Reading an interface, swap by swap: a minibinder on a putative acetyltransferase

The target is a putative acetyltransferase from Alphaproteobacteria, an enzyme class that moves acetyl groups onto other molecules. The binder is a 67-residue minibinder with three helices and a long closing loop. Every structure and every verdict on binding here comes from a computational model that scores predicted interfaces; nothing is measured in a laboratory.

Target sequence: MLSIRPWRPSDSGALSALYEASVRRLGARDYTPAQIEAWASLTPSPEALTARMQDGRSRLVAESNADVAGFIDIEPDGHIDLLYVAPSATGQGVARTLLETAEALAPVSGAARLYAEASETARPVFERLGFSVVARRDFEVAGVPIHNWAVEKPI
Starting design: SLKEIIYYLRKAAKRFGEEHLETFLELAIEMRENANSPAGKEWRERRRRARESGDYDFWPLEIPVAD

Folding the sequences together gives this model.
């Protein structure tokens, strides 16, 4: 069974590595190699992940058998800034459990909805959990055209 | 308020089971405290304005990669 806990600063190395591994291994299902290299180039360092916590966000960590299986960053207005699952933990409901936990608790911060910019890889997970796609977003990362989807769910 | 936290904890216990209640209480308290901190409010307002203008230091691709 998965467990959810608050992050600890000591997690940041594992979370940074998990971000990059998730992009490269799971994102490759739906994006070209050039898009994956551009996206992976945005991998936050452990120090950058720690520094982001100064803005009042909450970071929840999922564990499976004492190993970090995924994490979610949620901002007080309901924005999901980060949601990543370890490639070794796919198919275990990690993203679902993290999102459902965020949905259950976000109202304590006054959030009226959850919203995110979902990759093609993540979009079906969000839709299955009742999020609606509200827009396609097209942009560039390191000169490489790439897209994602604005999604939201009232809560 | 404490009443709001208890309400959402009861809903979470129904959904996920009571064995998670202490963890969810810890998370709920932290989330509320973070949202109400002066520094957190100022930082989030800056990010919100930057996001609206397209001038921010966070990339919009920070999204789940999951099954």
């Amino acid at each position: 069974m998965l467990s959810i806990r608050p992050w600890r600063p000591s997690d940041s190395g594992a979370l940074s590595a998990l971000y990059e591994a998730s992009v490269r291994r799971l994102g490759a299902r739906d994006y070209t190699p050039a898009q994956i290299e551009a996206w992976a180039s945005l991998t936050p360092s452990p120090e950058a992940l720690t520094a982001r916590m100064q803005d009042g966000r909450s970071r929840l960590v999922a564990e499976s058998n004492a190993d970090v299986a995924g994490f979610i960053d949620i901002e007080p207005d309901g924005h999901i800034d980060l949601l990543y699952v370890a490639p070794s933990a796919t198919g275990q409901g990690v993203a679902r459990t993290l999102l459902e936990t965020a949905e259950a608790l976000a109202p304590v911060s006054g959030a009226a909805r959850l919203y995110a910019e979902a990759s093609e890889t993540a979009r079906p997970v969000f839709e299955r959990l009742g999020f609606s796609v509200v827009a396609r977003r097209d942009f560039e990362v390191a000169g490489v055209p790439i897209h994602n989807w604005a999604v939201e769910k009232p809560i | 308020s404490l009443k709001e936290i208890i309400y959402y904890l009861r809903k979470a216990a129904k959904r996920f089971g009571e064995e998670h209640l202490e963890t969810f209480l810890e998370l709920a308290i932290e989330m509320r405290e973070n949202a109400n901190s002066p520094a957190g409010k100022e930082w989030r307002e800056r990010r919100r304005r930057a996001r609206e203008s397209g001038d921010y230091d966070f990339w919009p691709l920070e999204i789940p990669v999951a099954d």

In the starting model, helix 1 sets Tyr8 against target Pro107 and Val108, and Arg15 beside target Glu100. Helix 2 lays Leu27 over target Pro6, Leu60 and Leu105. Helix 3 sits near target Asp55, Glu75 and Pro76. The closing loop runs along target Leu83 and Ser119, with Leu61 among target Trp39, Phe139 and Ile146. This design is the first reference. Swaps join the reference only when the whole set is predicted to bind better; otherwise it stays as it is.

The first round combines p.Arg15Asn, p.Leu61Asn and p.Ile63Val. Arg15 forms a salt bridge with target Glu100. In the closing loop, Leu61 fills a greasy spot between target Trp39, Phe139 and Ile146, while Ile63 touches Ser119 and makes a backbone hydrogen bond to Tyr84. Is the binder a worse binder after these swaps than the reference is?

Prediction: Yes, it binds worse. Asn15 and Asn61 hold no steady contact, and Val63 only grazes Tyr84, Glu117 and Ser119. A likely reason is that asparagine offers neither the charge wanted at 15 nor the greasy surface wanted at 61, though the round can't separate the three.

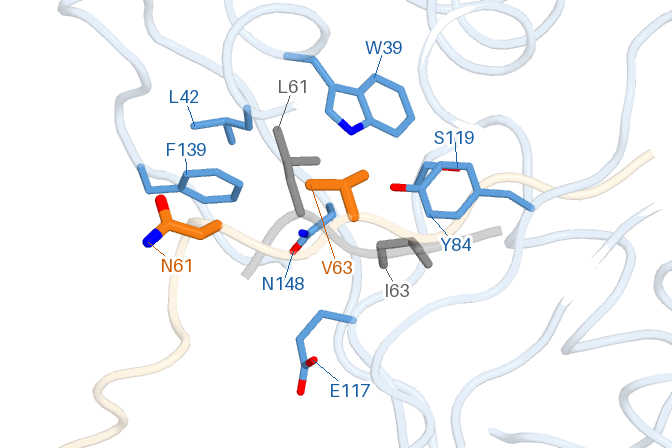
Close-up of p.Ile63Val and p.Leu61Asn with target Trp39, Tyr84, Ser119 and Phe139; the old side chains are gray, the new ones orange and the target's residues blue. Dashes in these pictures mark polar contacts in a single prediction; the text goes by what most predictions agree on, which may be fewer bonds.

The next round takes p.Phe16Tyr, p.Glu30Asp and p.Arg44Glu. Phe16, on helix 1, rests against target Glu100. Glu30, on helix 2, is only loosely near Pro6, and Arg44, on helix 3, lies over Pro76. How do these swaps alter the way the binder recognises the target?

Prediction: Recognition worsens. Tyr16 keeps Glu100 and adds Ala104, Asp30 hovers near Ser58, and Glu44 has just a loose hold near Pro76 and Asp77. Placing a negative charge beside acidic Asp77 may be part of the cost, but the swaps aren't tested apart.

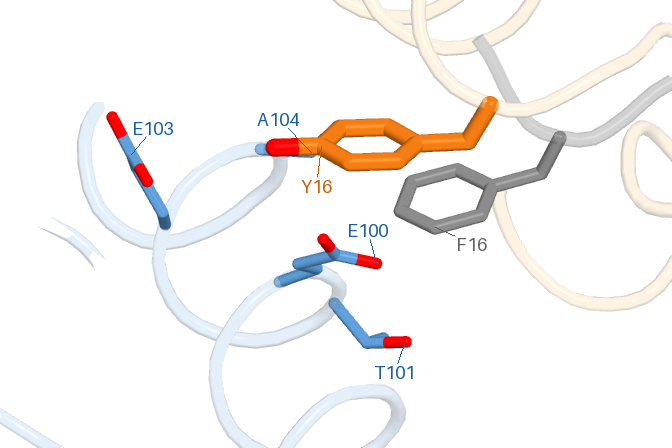
Close-up of p.Phe16Tyr with target Glu100, Thr101, Glu103 and Ala104.

Now consider p.Met31Val, p.Ile63Ser and p.Pro64Trp. Met31, on helix 2, reaches target Ile74, Leu105 and Ala106. Ile63 is as before, and its neighbor Pro64 sits against Leu83 with a backbone hydrogen bond to Ser119. What happens to binding if we go with this set?

Prediction: Nothing really; it's roughly unchanged. Val31 keeps only Leu105, and Ser63 holds on through backbone bonding to Ser119. Trp64 spreads widely, over Val23, Gly27, Tyr31, Trp39, Tyr84, Ser119 and Thr121. The large aromatic surface gained at 64 perhaps offsets what the smaller side chains give up.

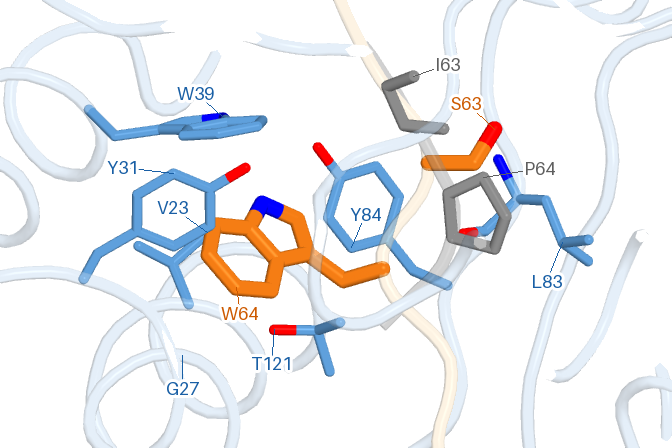
Close-up of p.Pro64Trp and p.Ile63Ser with target Val23, Tyr31, Trp39, Leu83, Tyr84 and Thr121.

This round pairs two helix 3 swaps, p.Trp43Tyr and p.Arg44Met, with p.Pro64Arg in the closing loop. Trp43 leans on target Asp55, Arg44 on Pro76, and Pro64 on Leu83. Does this variant show enhanced affinity over the reference?

Prediction: Yes, enhanced. Tyr43 now lies along Glu75, Pro76 and Asp77 and hydrogen-bonds to both acids. Met44 covers Pro76 and Asp77, while Arg64 rests along Leu83, Ala122 and Phe126 and keeps its backbone bond to Ser119. Tyrosine's hydroxyl plausibly suits the acidic pair, but the three share the credit. All three join the reference.

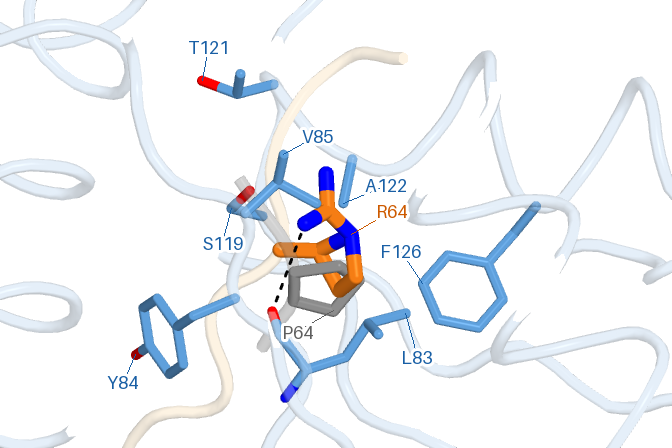
Close-up of p.Pro64Arg with target Leu83, Ser119, Ala122 and Phe126.

A single swap follows on helix 2: p.Arg32Lys. Arg32's side chain hydrogen-bonds to the backbone of target Val108. Good or bad for binding?

Prediction: Neither good nor bad. Lys32 makes the same bond to the backbone of Val108. Both side chains are long and positively charged, which probably explains why one can stand in for the other.

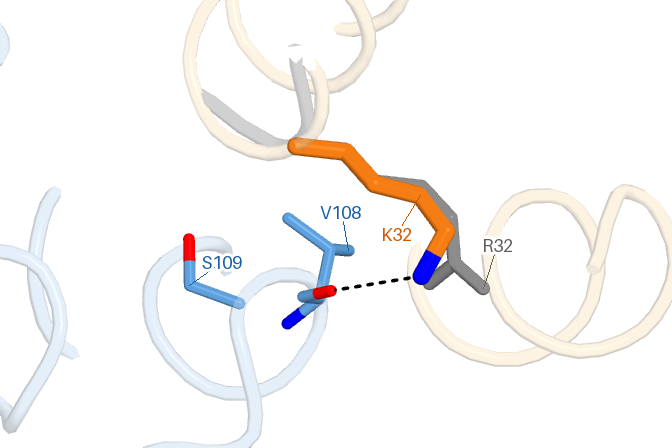
Close-up of p.Arg32Lys with target Val108 and Ser109.

Next comes p.Asp67Thr, at the very end of the closing loop. In the reference, Asp67 forms a salt bridge with target Arg96, and its side chain also bonds to the backbone of Gly93. For this variant, in which direction does binding to the target change?

Prediction: No directional change. Thr67 gives up the salt bridge and settles against Leu83 and Ala95 instead. The new contacts may simply make up for the lost charge pairing.

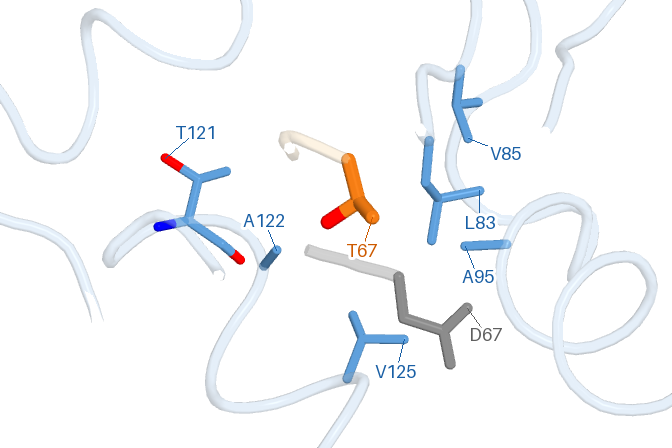
Close-up of p.Asp67Thr with target Leu83, Val85, Ala95 and Thr121, the old binder laid onto the new pose.

Three scattered swaps come together here: p.Tyr8Leu, p.Gly40Tyr and p.Trp59His. Tyr8 rests on target Pro107 and Val108. Gly40, on helix 3, lies loosely near Asp55, Gly56 and Pro76. Trp59, in the closing loop, touches His79 and Asp81, hydrogen-bonds to His79 and makes a backbone bond to Arg137. Is the result a worse binder than the reference?

Prediction: Yes, it binds worse. Leu8 keeps its two partners and adds Ala104, and Tyr40 gains Pro76 and a bond to the backbone of Asp77. His59, however, is left with a faint contact to Glu117. Losing the broad aromatic surface at 59 is a reasonable suspect, though not an isolated one.

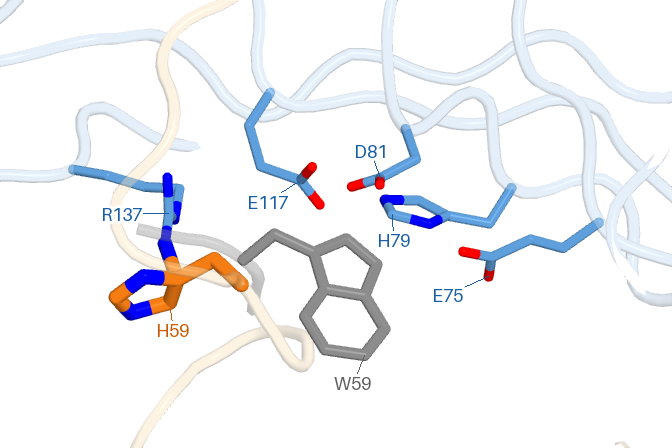
Close-up of p.Trp59His with target His79, Asp81, Glu117 and Arg137.

A small change in the closing loop is p.Glu62Asp. Glu62 lies against target Asp81, an acid beside an acid. How does the swap alter the way the binder recognises the target?

Prediction: Recognition is unchanged. Asp62 forms a salt bridge with Arg52 but remains close to Asp81. The attraction and the repulsion may roughly cancel.

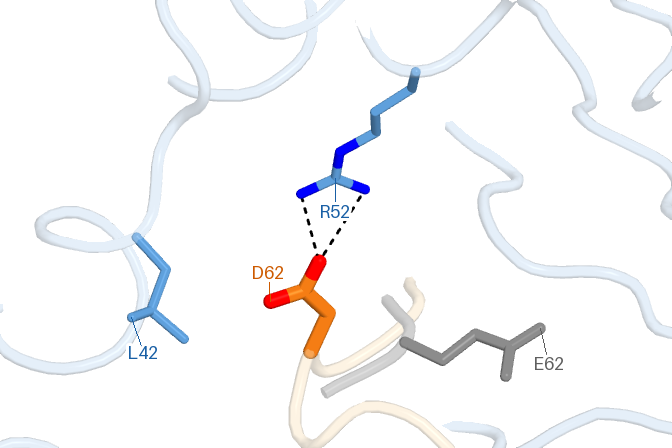
Close-up of p.Glu62Asp with target Leu42 and Arg52, the old binder laid onto the new pose.

Back on helix 2, the swap is p.Leu27Ile. Leu27 sits in the middle of a greasy patch made by target Pro6, Leu60 and Leu105. What happens to binding if we go with it?

Prediction: It improves. Ile27 touches the same three residues, while small shifts elsewhere cost Trp59 its contact with His79 and Ala35 its contact with Pro76. The contacts don't explain the gain. Because the swap is made alone, the predicted improvement does belong to it, and Ile27 joins the reference.

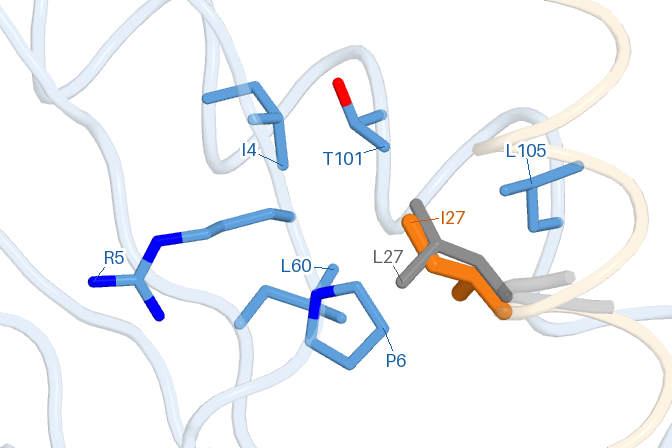
Close-up of p.Leu27Ile with target Pro6, Leu60, Thr101 and Leu105.

The following round joins p.Leu9Ala, p.Phe24Leu and p.Asp67Ile. Leu9, on helix 1, is only loosely near target Leu105. Phe24, on helix 2, sits against Thr101 and Leu105. Asp67 now bonds through its side chain to the backbone of Ala95. Does this variant show enhanced affinity over the reference?

Prediction: Yes, enhanced. Ala9 and Leu24 touch the target lightly, whereas Ile67 pairs backbone to backbone with Leu83 and rests on Thr121. Nearby, Phe16 gains Ala104. A greasy side chain may suit the loop's end better than a charged one, but no variant isolates it. All three swaps join the reference.

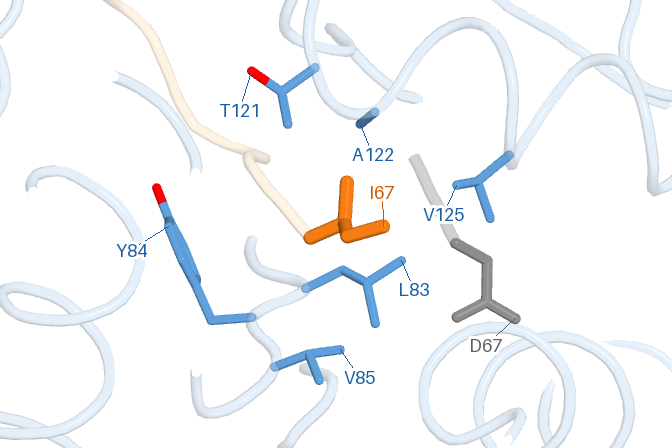
Close-up of p.Asp67Ile with target Leu83, Tyr84, Val85 and Thr121, the old binder laid onto the new pose.

Now try p.Tyr43Ile, p.Ile63Phe and p.Ala66Val. Tyr43 lies along target Glu75, Pro76 and Asp77, with a hydrogen bond to Asp77. Ile63 now sits among Trp39, Phe139 and Ile146. Ala66 mostly holds on by its backbone, bonding to Leu83, Ser119 and Ala122. Good or bad for binding?

Prediction: Neither good nor bad. Ile43 keeps just a slight contact with Asp55. Phe63 holds its old partners and adds Leu42 and Val141, and Val66 reaches Leu82, Leu83, Ala118 and Phe126. Extra greasy contact in the loop perhaps balances the loss at 43.

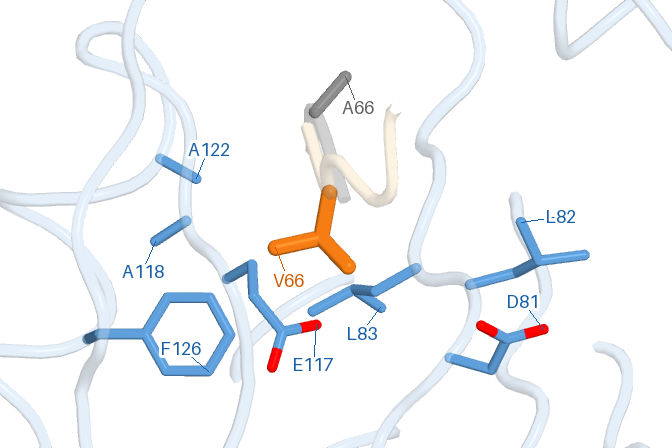
Close-up of p.Ala66Val with target Leu82, Leu83, Ala118 and Phe126.

The closing loop takes three swaps at once: p.Phe58Leu, p.Ala66Phe and p.Ile67Arg. Phe58 rests against target Tyr115, Val134, Ala150 and Val151. Ala66 and Ile67 both pair with Leu83 through their backbones. For this variant, in which direction does binding change?

Prediction: No directional change. Leu58 has no steady partner, Phe66 only brushes Ser119 and Ala122, and Arg67 lies against Leu26 and Val85. So much lost contact might be expected to cost something; the contacts don't show why it doesn't.

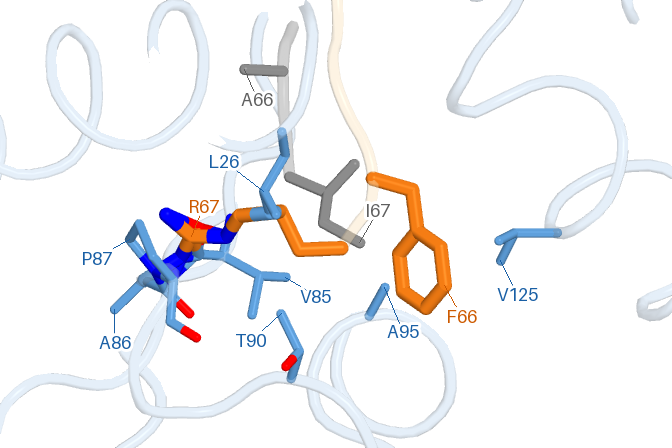
Close-up of p.Ile67Arg and p.Ala66Phe with target Leu26, Val85, Thr90 and Ala95, the old binder laid onto the new pose.

A lone swap near the start of helix 1 is p.Glu4Gln. Glu4 is only faintly in touch with target Val108. Is the binder a worse binder after it than the reference is?

Prediction: No, it binds about the same. Gln4 keeps the same faint touch. At the rim of the interface, removing a charge probably has little to disturb.

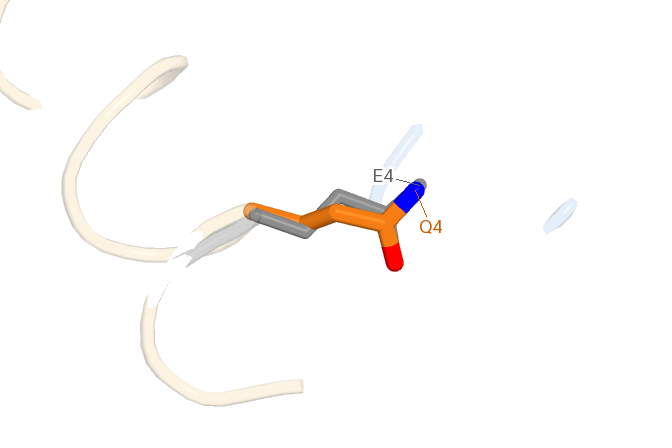
Close-up of p.Glu4Gln, with no target residue close enough to be drawn.

This round sets p.Arg32Tyr beside p.Asp57Ser and p.Phe58Asp. Arg32 lies against target Val108 and bonds to its backbone. Asp57, in the closing loop, makes a backbone hydrogen bond to Arg113, and Phe58 has the four partners named earlier. How do the swaps alter the way the binder recognises the target?

Prediction: Recognition is unchanged. Tyr32 still covers Val108 but loses the bond, while Ser57 and Asp58 have no steady contact. Position 58 comes away from the target again without a predicted penalty, so its contacts in the reference may count for little.

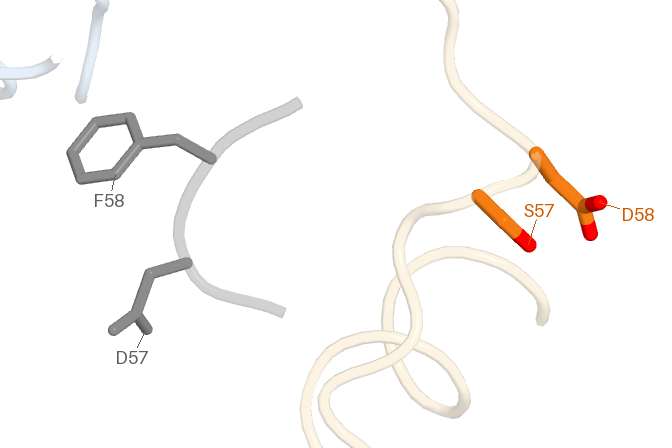
Close-up of p.Phe58Asp and p.Asp57Ser, with no target residue close enough to be drawn and the old binder laid onto the new pose.

Two helix 2 swaps, p.Glu26Ala and p.Ala28Pro, join p.Arg47Ile on helix 3. Glu26 rests on target Pro6 and Ala28 on Val108. Arg47 forms a salt bridge with Asp77 and a hydrogen bond to Tyr115, despite lying near like-charged Arg113. What happens to binding if we go with these?

Prediction: Binding gets much weaker. Ala26 loses its contact, Pro28 touches Leu105 and Val108, and Ile47 keeps Asp77 without the salt bridge. Proline tends to disrupt helices, so Pro28 is a natural suspect, but the blame can't be divided among the three.

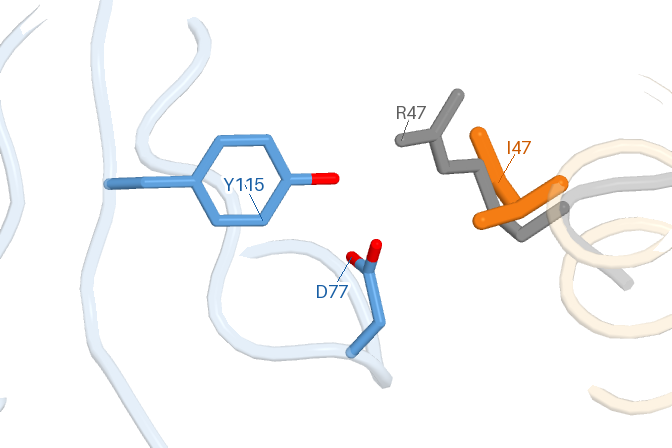
Close-up of p.Arg47Ile with target Asp77 and Tyr115.

In the closing loop, p.Val65Tyr is made alone. Val65 has only light contacts, among them target Trp39, Leu83 and Tyr84. Does this variant show enhanced affinity over the reference?

Prediction: No, comparable. Tyr65 rests firmly against Trp39, Leu42 and Phe139, but neighboring Ile63 loses Phe139. The larger aromatic ring may partly be taking over a contact the binder already had.

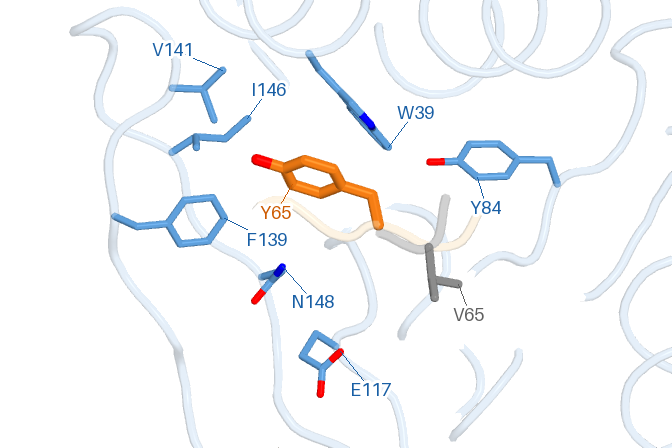
Close-up of p.Val65Tyr with target Trp39, Tyr84, Phe139 and Ile146.

Next are p.Phe16Lys, p.Ile27Trp and p.Ala66Trp. Phe16 rests against target Glu100, Thr101 and Ala104; Ile27 sits on Pro6, Leu60 and Leu105; Ala66 holds its backbone bonds to Leu83, Ser119 and Ala122. Good or bad for binding?

Prediction: Bad, and by a large margin. Lys16 forms a salt bridge with Glu100. Trp27 spreads over eight target residues, including Pro6, Leu60, Ile74 and Leu105. Trp66 touches Tyr84 but loses those backbone bonds, and Ile67 loses its pairing with Leu83. Two bulky tryptophans may be too large for their places, though the round doesn't isolate either.

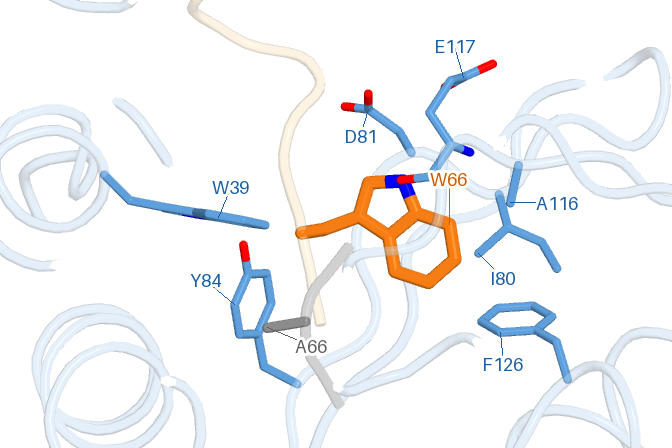
Close-up of p.Ala66Trp with target Trp39, Asp81, Tyr84, Glu117 and Phe126.

Here p.Ala66Val returns, this time alone. Ala66 still bonds by its backbone to target Leu83, Ser119 and Ala122. For this variant, in which direction does binding change?

Prediction: No directional change. Val66 keeps the backbone bond to Ser119 and rests on Ala122, but its backbone pairing with Leu83 and Ala122 goes. The added greasy contact may offset that loss.

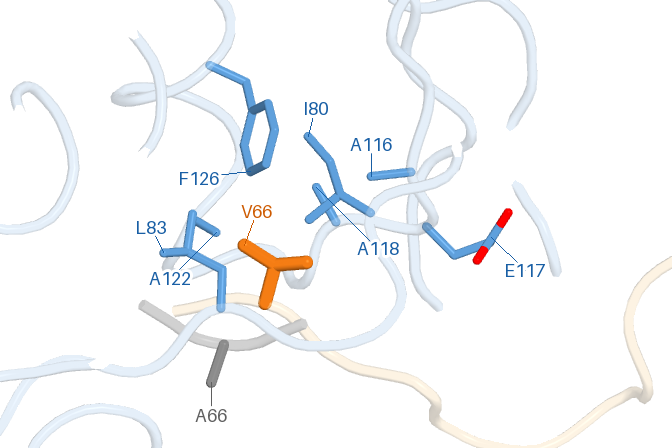
Close-up of p.Ala66Val with target Leu83, Glu117, Ala118 and Ala122.

The overall best is therefore the reference that gained Ala9, Leu24 and Ile67, on top of Ile27, Tyr43, Met44 and Arg64. It is predicted to bind far better than the starting design.

Final design: SLKEIIYYARKAAKRFGEEHLETLLEIAIEMRENANSPAGKEYMERRRRARESGDYDFWPLEIRVAI

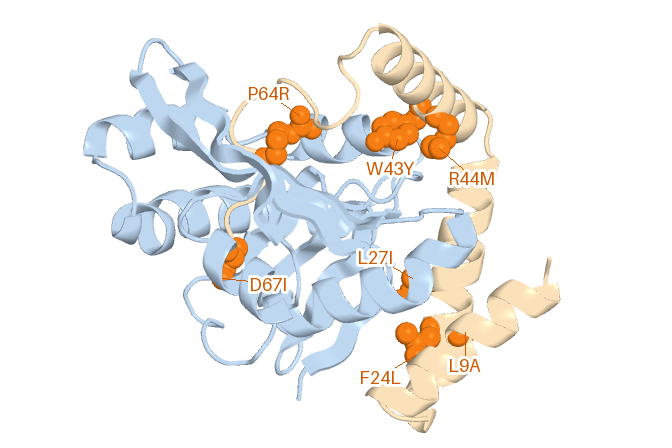
The whole final complex, with the target pale blue, the binder pale orange and the side chains that differ from the start shown as orange spheres.

What does this target want from a binder? The predictions favor a medium-sized greasy residue at 27, facing target Pro6, Leu60 and Leu105. Isoleucine beats leucine there in a clean comparison, while tryptophan appears only in a set that does far worse. At 32, arginine, lysine and, within a set, tyrosine all serve beside Val108.

Around target Glu75, Pro76 and Asp77, Tyr43 and Met44 belong to a winning set, and Glu44 to a losing one. Tyr43 isn't clearly essential, since a set with Ile43 holds level. Keeping Arg47 near Asp77 and Arg15 near Glu100 looks prudent, because sets that remove them do worse.

In the closing loop, greasy residues at 61 and 63 suit target Trp39, Phe139 and Ile146, although a set with Ser63 also holds level. Arg64 and Ile67 each arrive in winning sets. Position 66 accepts valine, but tryptophan there is a risk. Positions 4, 58, 62 and 65 look forgiving in the changes tried.

The main things to avoid are proline within helix 2, extra negative charge beside Asp77, polar asparagine at 61, and the loss of Trp59. Each of these cautions comes from swaps made in company, so each remains a suspicion worth testing alone.